Side-chain preferences of a nanobody modelled against a DUF4224 protein

The target was a DUF4224 domain-containing protein from Comamonadaceae, possibly just one domain of it. The site combined helical surfaces, where leucines lay among charged and polar residues, with loops that included an aromatic stretch near the C-terminus.

Target sequence: MAVASPFLTEAEIDQLTSPVKQHAAQARRLCALLGVKDLPRRPDGLPIVGRALAEERLNQVGSKRPASNAFNWSK

The binder was a nanobody (VHH), starting from this sequence: QVQLVESGGGLVQAGGSLRLSCAASGSTDNILGYGWYRQAPGKQRELVAAIKFLGSTNYGDFVKGRFTISRGNAKNTVYLQMNSLSVEDTAVYYCAASKIRFDRSTTDYWGQGTQVTVSS

The two are predicted to dock like this:
């Protein structure tokens, strides 16, 4: 595998926001998923998302679920 | 909906190794992560290993570096490499996956499990 970049790739963004393809709509979905108000954008419109931020916020999404949830790592 | 199928379980002697596989099919977009859980008779199900969408991993304390979770190149297959097995590792091992929803909640999916039996 390639070394992970400091930012999410377009493929990673596409997978998280599927089936949405319009970059402005992807940015809005990412803001909701990550719990942030806004995201910077490349000149082509693709949202710019720090990998460390995304990992932290996505870990929080499932971390407090009941024991049967795959993201409940405390159990 | 997501279907998870485990394979690779079986009988192994203590000190040996096994590699479990989990194949995911169906609507596999938006999966935030995969996990392996195990349950021995009379015990509660416990986390063995998890791998998240962006690559971070977490392991149960009992693993102590003996097991490694990884994803296949196709991203729809998850592996658990188990080394230095002991009789205490005997259990049914379940694959699990969580899909993220727009409201930051998740939907979980579970496989039927694969038996791992470690003999001395």
């Amino acid at each position: 595998m390639a070394v992970a970049s400091p930012f999410l790739t377009e493929a990673e963004i596409d997978q998280l926001t599927s089936p949405v393809k319009q970059h402005a709509a992807q940015a809005r979905r990412l803001c909701a998923l990550l719990g942030v108000k806004d995201l910077p954008r490349r000149p082509d419109g693709l949202p710019i998302v720090g990998r460390a931020l995304a990992e932290e916020r996505l870990n929080q999404v499932g971390s407090k679920r009941p024991a049967s949830n795959a993201f409940n790592w405390s159990k | 909906q997501v279907q998870l199928v485990e394979s690779g379980g079986g009988l192994v002697q203590a000190g040996g190794s096994l590699r479990l596989s989990c194949a995911a099919s169906g609507s596999t977009d938006n999966i935030l992560g995969y996990g392996w859980y195990r349950q021995a008779p009379g015990k509660q199900r416990e986390l063995v290993a998890a791998i998240k969408f962006l690559g971070s991993t977490n392991y149960g304390d009992f693993v102590k570096g003996r097991f490694t979770i990884s994803r296949g190149n196709a991203k729809n297959t998850v592996y658990l490499q188990m080394n230095s097995l002991s009789v205490e590792d005997t259990a049914v091992y379940y694959c699990a996956a969580s899909k993220i929803r727009f409201d930051r909640s998740t939907t979980d999916y579970w496989g039927q499990g694969t038996q791992v039996t470690v003999s001395s």

All structures and binding outcomes described here were predicted by computation, and none came from an assay.

In the starting model, the binder's CDR1 loop formed hydrogen bonds with target Leu16 and Ser18. CDR2 lay against the helices bearing target Glu12 and Glu55, while CDR3 reached target Arg29, Ala32, Leu33, Val61 and Phe71. Each design was made by mutating the running best binder and was then compared with it.

The first design combined L32Y, L54Y and R104Y, and the predicted effect was strongly negative. Binder Leu32 had rested against target Leu58 and Val61, binder Leu54 among target Leu8, Glu12, Ala54 and Glu55, and binder Arg104 beside target Ala32, Leu33 and Val61. The mutant could not be placed reliably on the target. Bulky tyrosines may have crowded these sites, but no single mutation could be blamed.

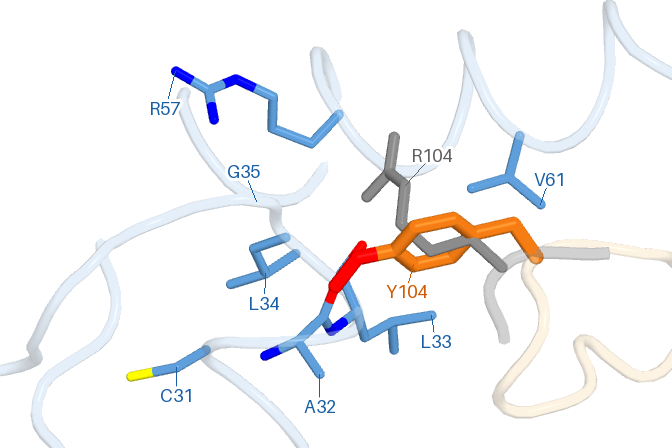
R104Y near target Ala32, Leu33 and Val61, with the old side chain in gray, the new one in orange and target residues in blue. The close-ups each come from a single predicted structure, whose polar contacts are dashed; the text follows the consensus of the predictions, so the two can differ.

Pairing F53D with F102M had a negative predicted effect. Binder Phe53 had covered target Glu12, Gln15 and Leu16, and binder Phe102 had lain against target Arg29 and Ala32. No dependable model of the new contacts emerged. Plausibly, the loss of aromatic surface was compounded by repulsion between the aspartate and target Glu12.

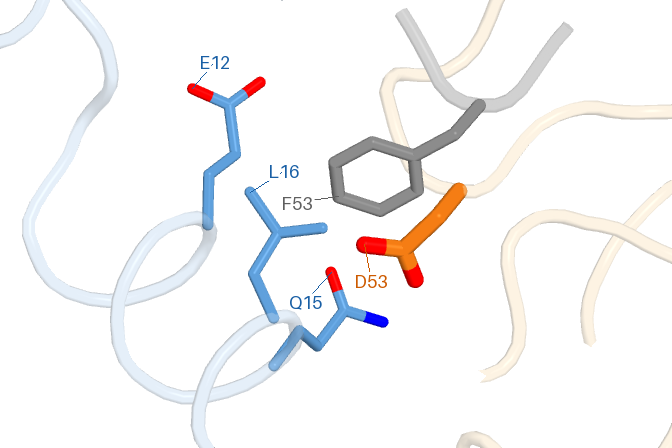
F53D beside target Glu12, Gln15 and Leu16.

For N58F in CDR2, the predicted effect was neutral, and the start remained the running best. The asparagine had only grazed target Trp73, and the phenylalanine found no lasting partner. A hydrophobic ring generally contributes little unless it has a surface to bury itself against.

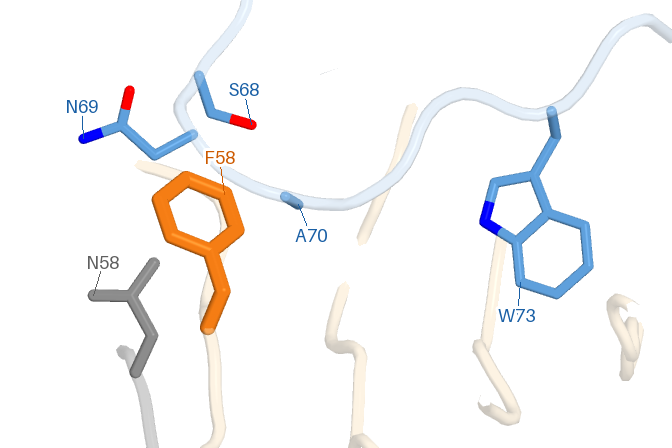
N58F with target Asn69, Ala70 and Trp73.

R104F alone had a positive predicted effect and became the running best. This CDR3 arginine had touched target Ala32, Leu33 and Val61 and donated a hydrogen bond to the Leu33 backbone. Phenylalanine gave up that bond and lay against target Arg29, Ala32 and Leu33. The largely nonpolar patch probably suited a ring better than a charged group, which is costly to remove from water. Elsewhere, binder Asn30 gained hydrogen bonds to the backbone of target Gln15 and Ser18, and target Leu58 switched partners from binder Leu32 to Leu54.

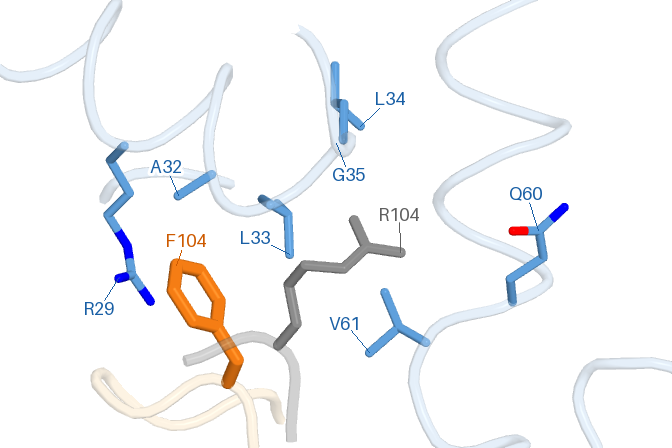
R104F beside target Arg29, Ala32 and Leu33.

When F104R was combined with T106V, the predicted effect was negative. The restored arginine left the helical patch and touched only target Val61. Binder Thr106 had been at the edge of Val61, whereas the valine met target Arg65. The result agreed with a preference for phenylalanine at binder position 104, though the valine may also have contributed.

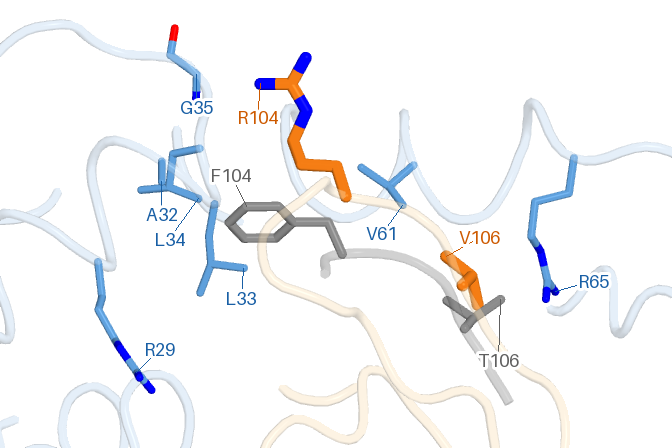
F104R and T106V with target Arg29, Ala32, Leu33, Val61 and Arg65.

The next design introduced S98K and D108T in CDR3. Its predicted effect was positive, and both joined R104F in the running best. Binder Ser98 had contacted only target Phe71, while the longer lysine also reached target Trp73 and hydrogen-bonded to the Val61 backbone. Binder Thr108 kept the aspartate's contact with target Ala70 and added both packing and a hydrogen bond to the backbone at Phe71. Binder Asn58 and Trp110 also gained bonds to the backbone of target Trp73 and Asn69, respectively. Together the mutations seemed to secure the target's C-terminal loop, offering hydrocarbon to its rings and polar groups to its main chain.

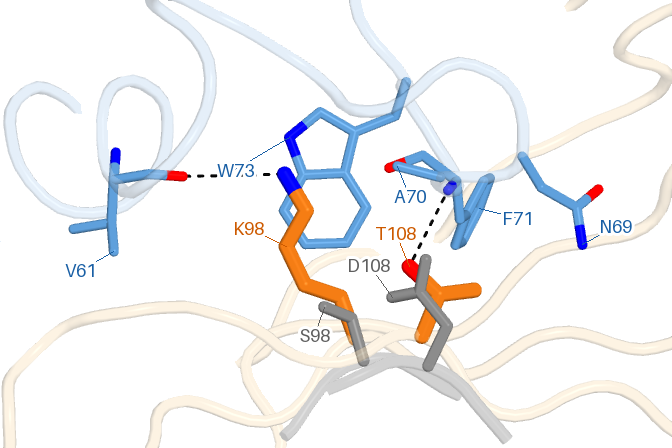
S98K and D108T with target Val61, Ala70, Phe71 and Trp73.

D29N with S56H gave a negative predicted effect. Binder Asn29 kept the aspartate's hydrogen bond to target Ser18. Binder Ser56 had bonded to target Glu55 through both backbone and side chain, whereas histidine leaned against the glutamate and bonded without the backbone link. That loss may have mattered, but such similar contacts did not clearly explain the result.

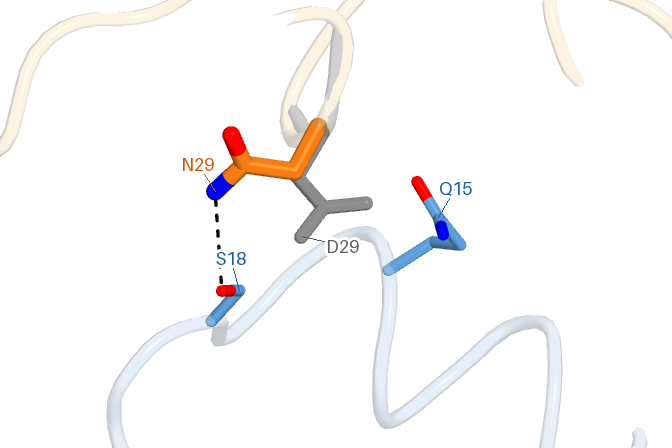
D29N near target Gln15 and Ser18.

With F53M and T106V, the predicted effect was negative. Methionine met the same target residues as the ring had, Glu12, Gln15 and Leu16, and valine kept the threonine's contact with target Val61. Among the changes farther away, binder Tyr37 and Asn58 lost hydrogen bonds to the target's C-terminal loop. A flexible methionine may have seated the binder less well, although its role could not be separated from the valine's.

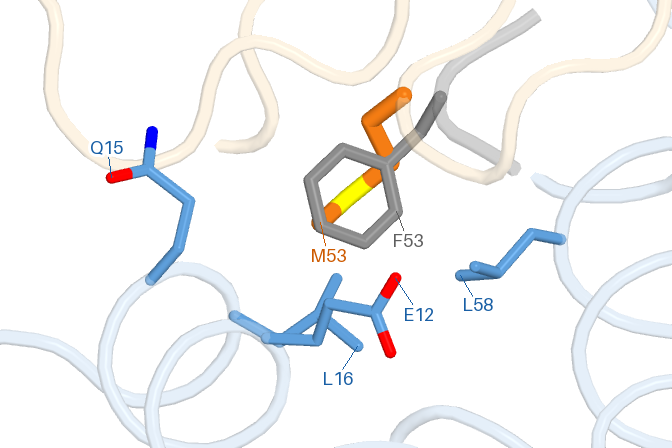
F53M with target Glu12, Gln15, Leu16 and Leu58.

Combining F102W and T106Q in CDR3 produced a negative predicted effect. Tryptophan preserved the phenylalanine's interactions with target Arg29 and also reached Val20. Glutamine replaced the threonine's packing against target Val61 with a hydrogen bond to its backbone. Meanwhile, binder Ile100 lost target Leu33, and binder Thr108 lost target Ala70. The larger side chains may have won local contacts at their neighbours' expense.

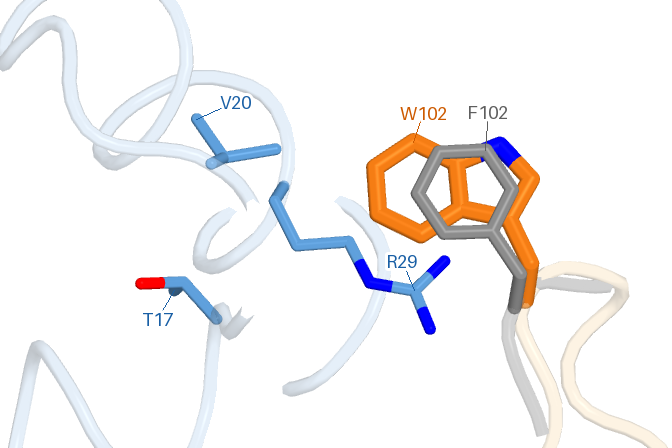
F102W near target Thr17, Val20 and Arg29.

L54N and T106L came next, with a strongly negative predicted effect. Binder Leu54 had nestled among target Leu8, Ala54, Glu55 and Leu58, and binder Thr106 had touched target Val61. The new complex was too uncertain to interpret. A polar amide in the leucine's mostly hydrophobic setting was a likely cost, though this design did not isolate it.

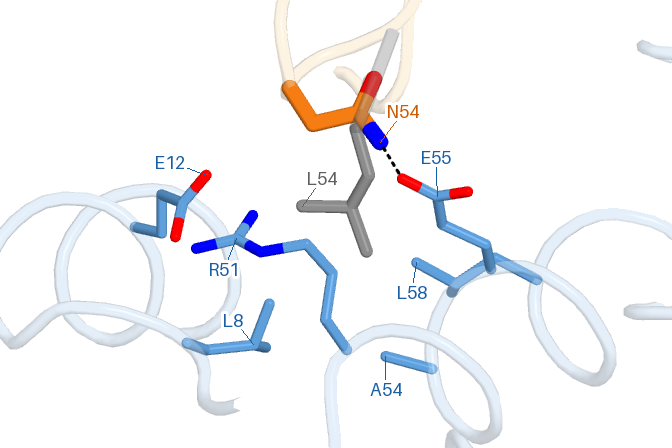
L54N among target Leu8, Ala54, Glu55 and Leu58.

The predicted effect of K52M with K98E was strongly negative. Binder Lys52 had lain against target Asn59 and Trp73, and methionine retained only Asn59. Binder Glu98 still touched target Phe71 but lost Trp73 and the bond to the Val61 backbone. Unlike lysine, a charged glutamate cannot donate a hydrogen bond to a carbonyl. Binder Thr108 also lost its bond to target Phe71, suggesting a wider loosening around that loop.

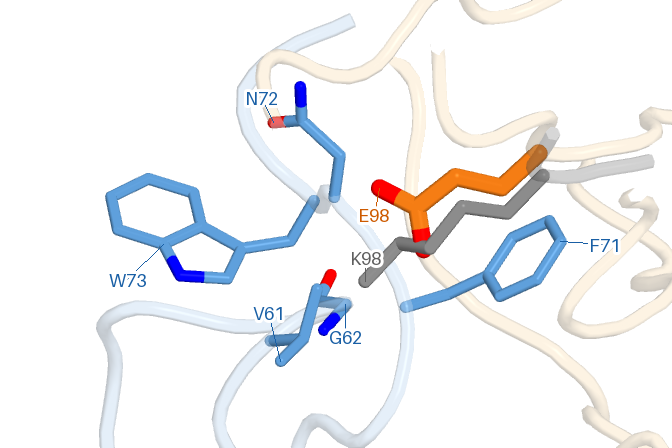
K98E with target Val61, Phe71 and Trp73.

A design carrying D29S, K52G and S56G had a negative predicted effect. Binder Ser29 lost the hydrogen bond to target Ser18. Binder Gly52 lost target Asn59 and scarcely reached Trp73, while binder Gly56 kept only its backbone bond to target Glu55. Trimming these side chains removed contact surface, and the glycines probably made CDR2 more flexible as well.

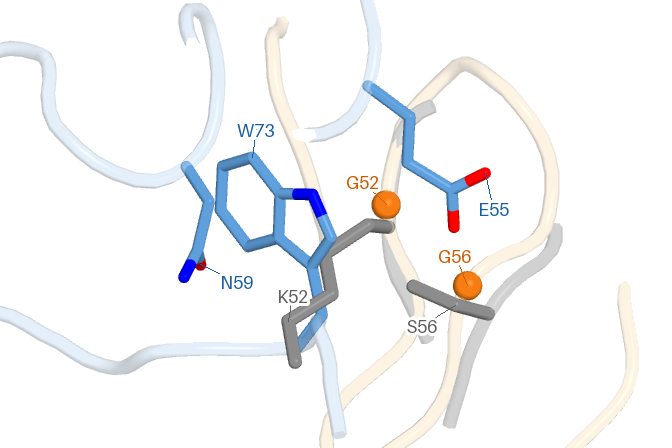
K52G and S56G near target Glu55, Asn59 and Trp73.

For G33F together with N58W, the predicted effect was negative. Binder Gly33 in CDR1 had only brushed target Phe71 and Trp73, and the new ring made fuller contact with Phe71. Binder Trp58, however, lost the asparagine's bond to the target Trp73 backbone and found no stable replacement. The binder also shifted on the target, perhaps to accommodate the added bulk.

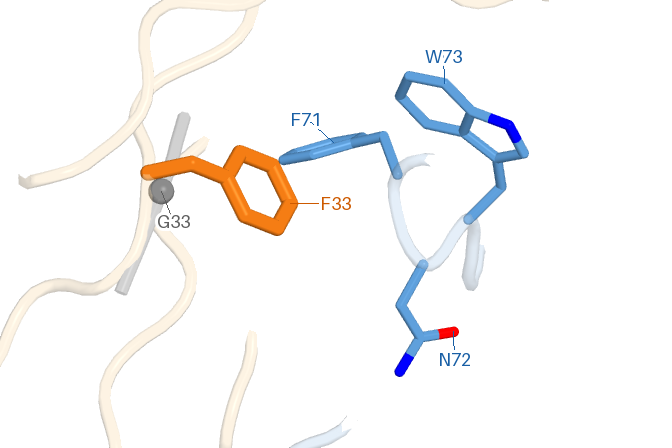
G33F beside target Phe71, Asn72 and Trp73.

The single mutation L54V had a strongly negative predicted effect. Valine kept target Leu8 and Leu58 and picked up Glu12, but no longer reached Ala54 or Glu55. The adjacent binder Phe53 also lost target Leu16. Valine is one carbon shorter than leucine and branches closer to the backbone, so it probably could not span the site despite being hydrophobic.

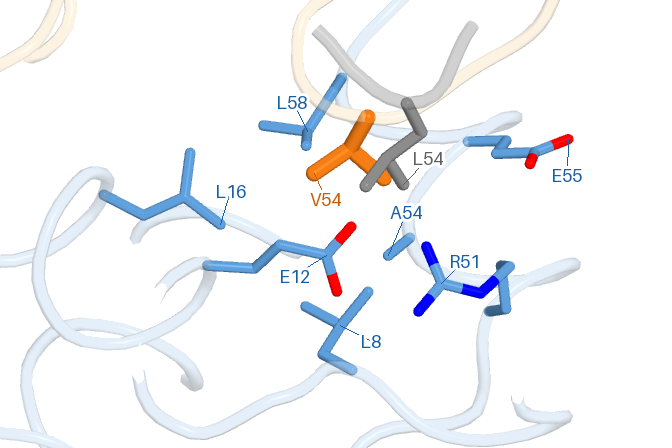
L54V among target Leu8, Glu12, Ala54, Glu55 and Leu58.

With L54I at the same position, the predicted effect was negative. Isoleucine retained all the leucine's partners and added target Glu12, so the contacts alone offered no explanation. Because the two residues are isomers, the result suggested that shape mattered here as well as size.

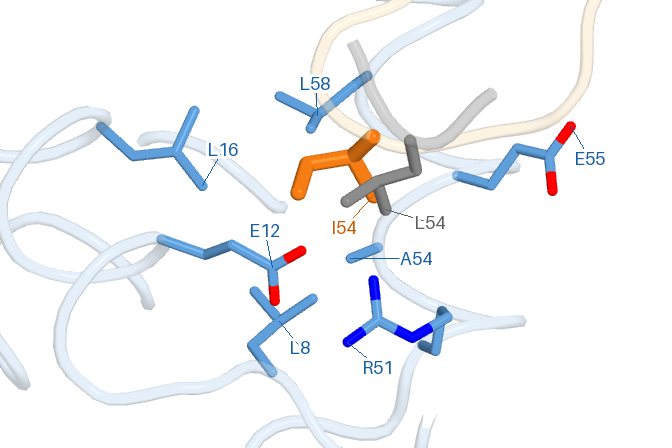
L54I with target Leu8, Glu12, Ala54, Glu55 and Leu58.

D29Y, Y34T and K52R together had a positive predicted effect and were carried forward. Binder Tyr29 exchanged the aspartate's hydrogen bond to target Ser18 for broader contact across Gln15 and Ser18. Binder Thr34, like the tyrosine before it, was only marginally near target Phe71. Binder Arg52 kept the lysine's contacts with target Asn59 and Trp73 and added a hydrogen bond to Asn59. Elsewhere, binder Lys98 gained a bond to the target Phe71 backbone, while binder Leu54 lost target Leu58. The added ring surface and the arginine's hydrogen bonding may both have helped, but the gain could be assigned only to the set.

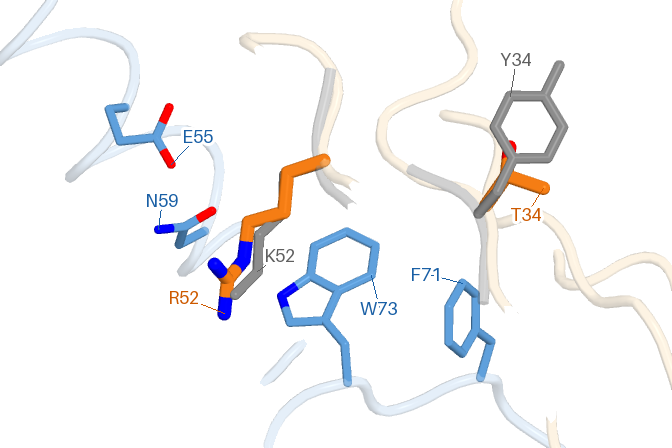
K52R and Y34T with target Glu55, Asn59, Phe71 and Trp73.

This design was the best overall, carrying D29Y, Y34T, K52R, S98K, R104F and D108T. Relative to the start, the predicted effect was strongly positive, and the interface was modelled with moderate confidence.

Final sequence: QVQLVESGGGLVQAGGSLRLSCAASGSTYNILGTGWYRQAPGKQRELVAAIRFLGSTNYGDFVKGRFTISRGNAKNTVYLQMNSLSVEDTAVYYCAAKKIRFDFSTTTYWGQGTQVTVSS

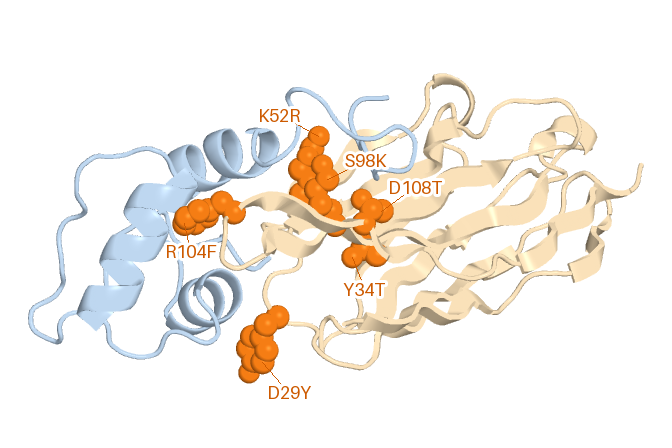
The whole final complex, with the target in pale blue, the binder in pale orange and side chains that differ from the start as orange spheres.

Against the target's helices, the predictions favored well-fitted hydrophobic side chains. The clearest cases were leucine at binder position 54, facing target Leu8, Ala54 and Glu55, and phenylalanine at binder position 104, facing target Arg29, Ala32 and Leu33. Keeping binder Phe53 and Phe102 was supported only by combined mutations.

Around target Asn59, Phe71 and Trp73, the predictions favored long, positively charged side chains able to both pack and donate hydrogen bonds, as binder Arg52 and Lys98 did, alongside the smaller Thr108. These preferences also came from combinations, as did those for binder Tyr29, Ser56 and Thr106. The changes to avoid were shortening or rebranching binder Leu54 and, less certainly, making it polar or aromatic, placing acids at binder positions 53 or 98, stripping CDR2 side chains to glycine, or adding bulk that displaced existing contacts.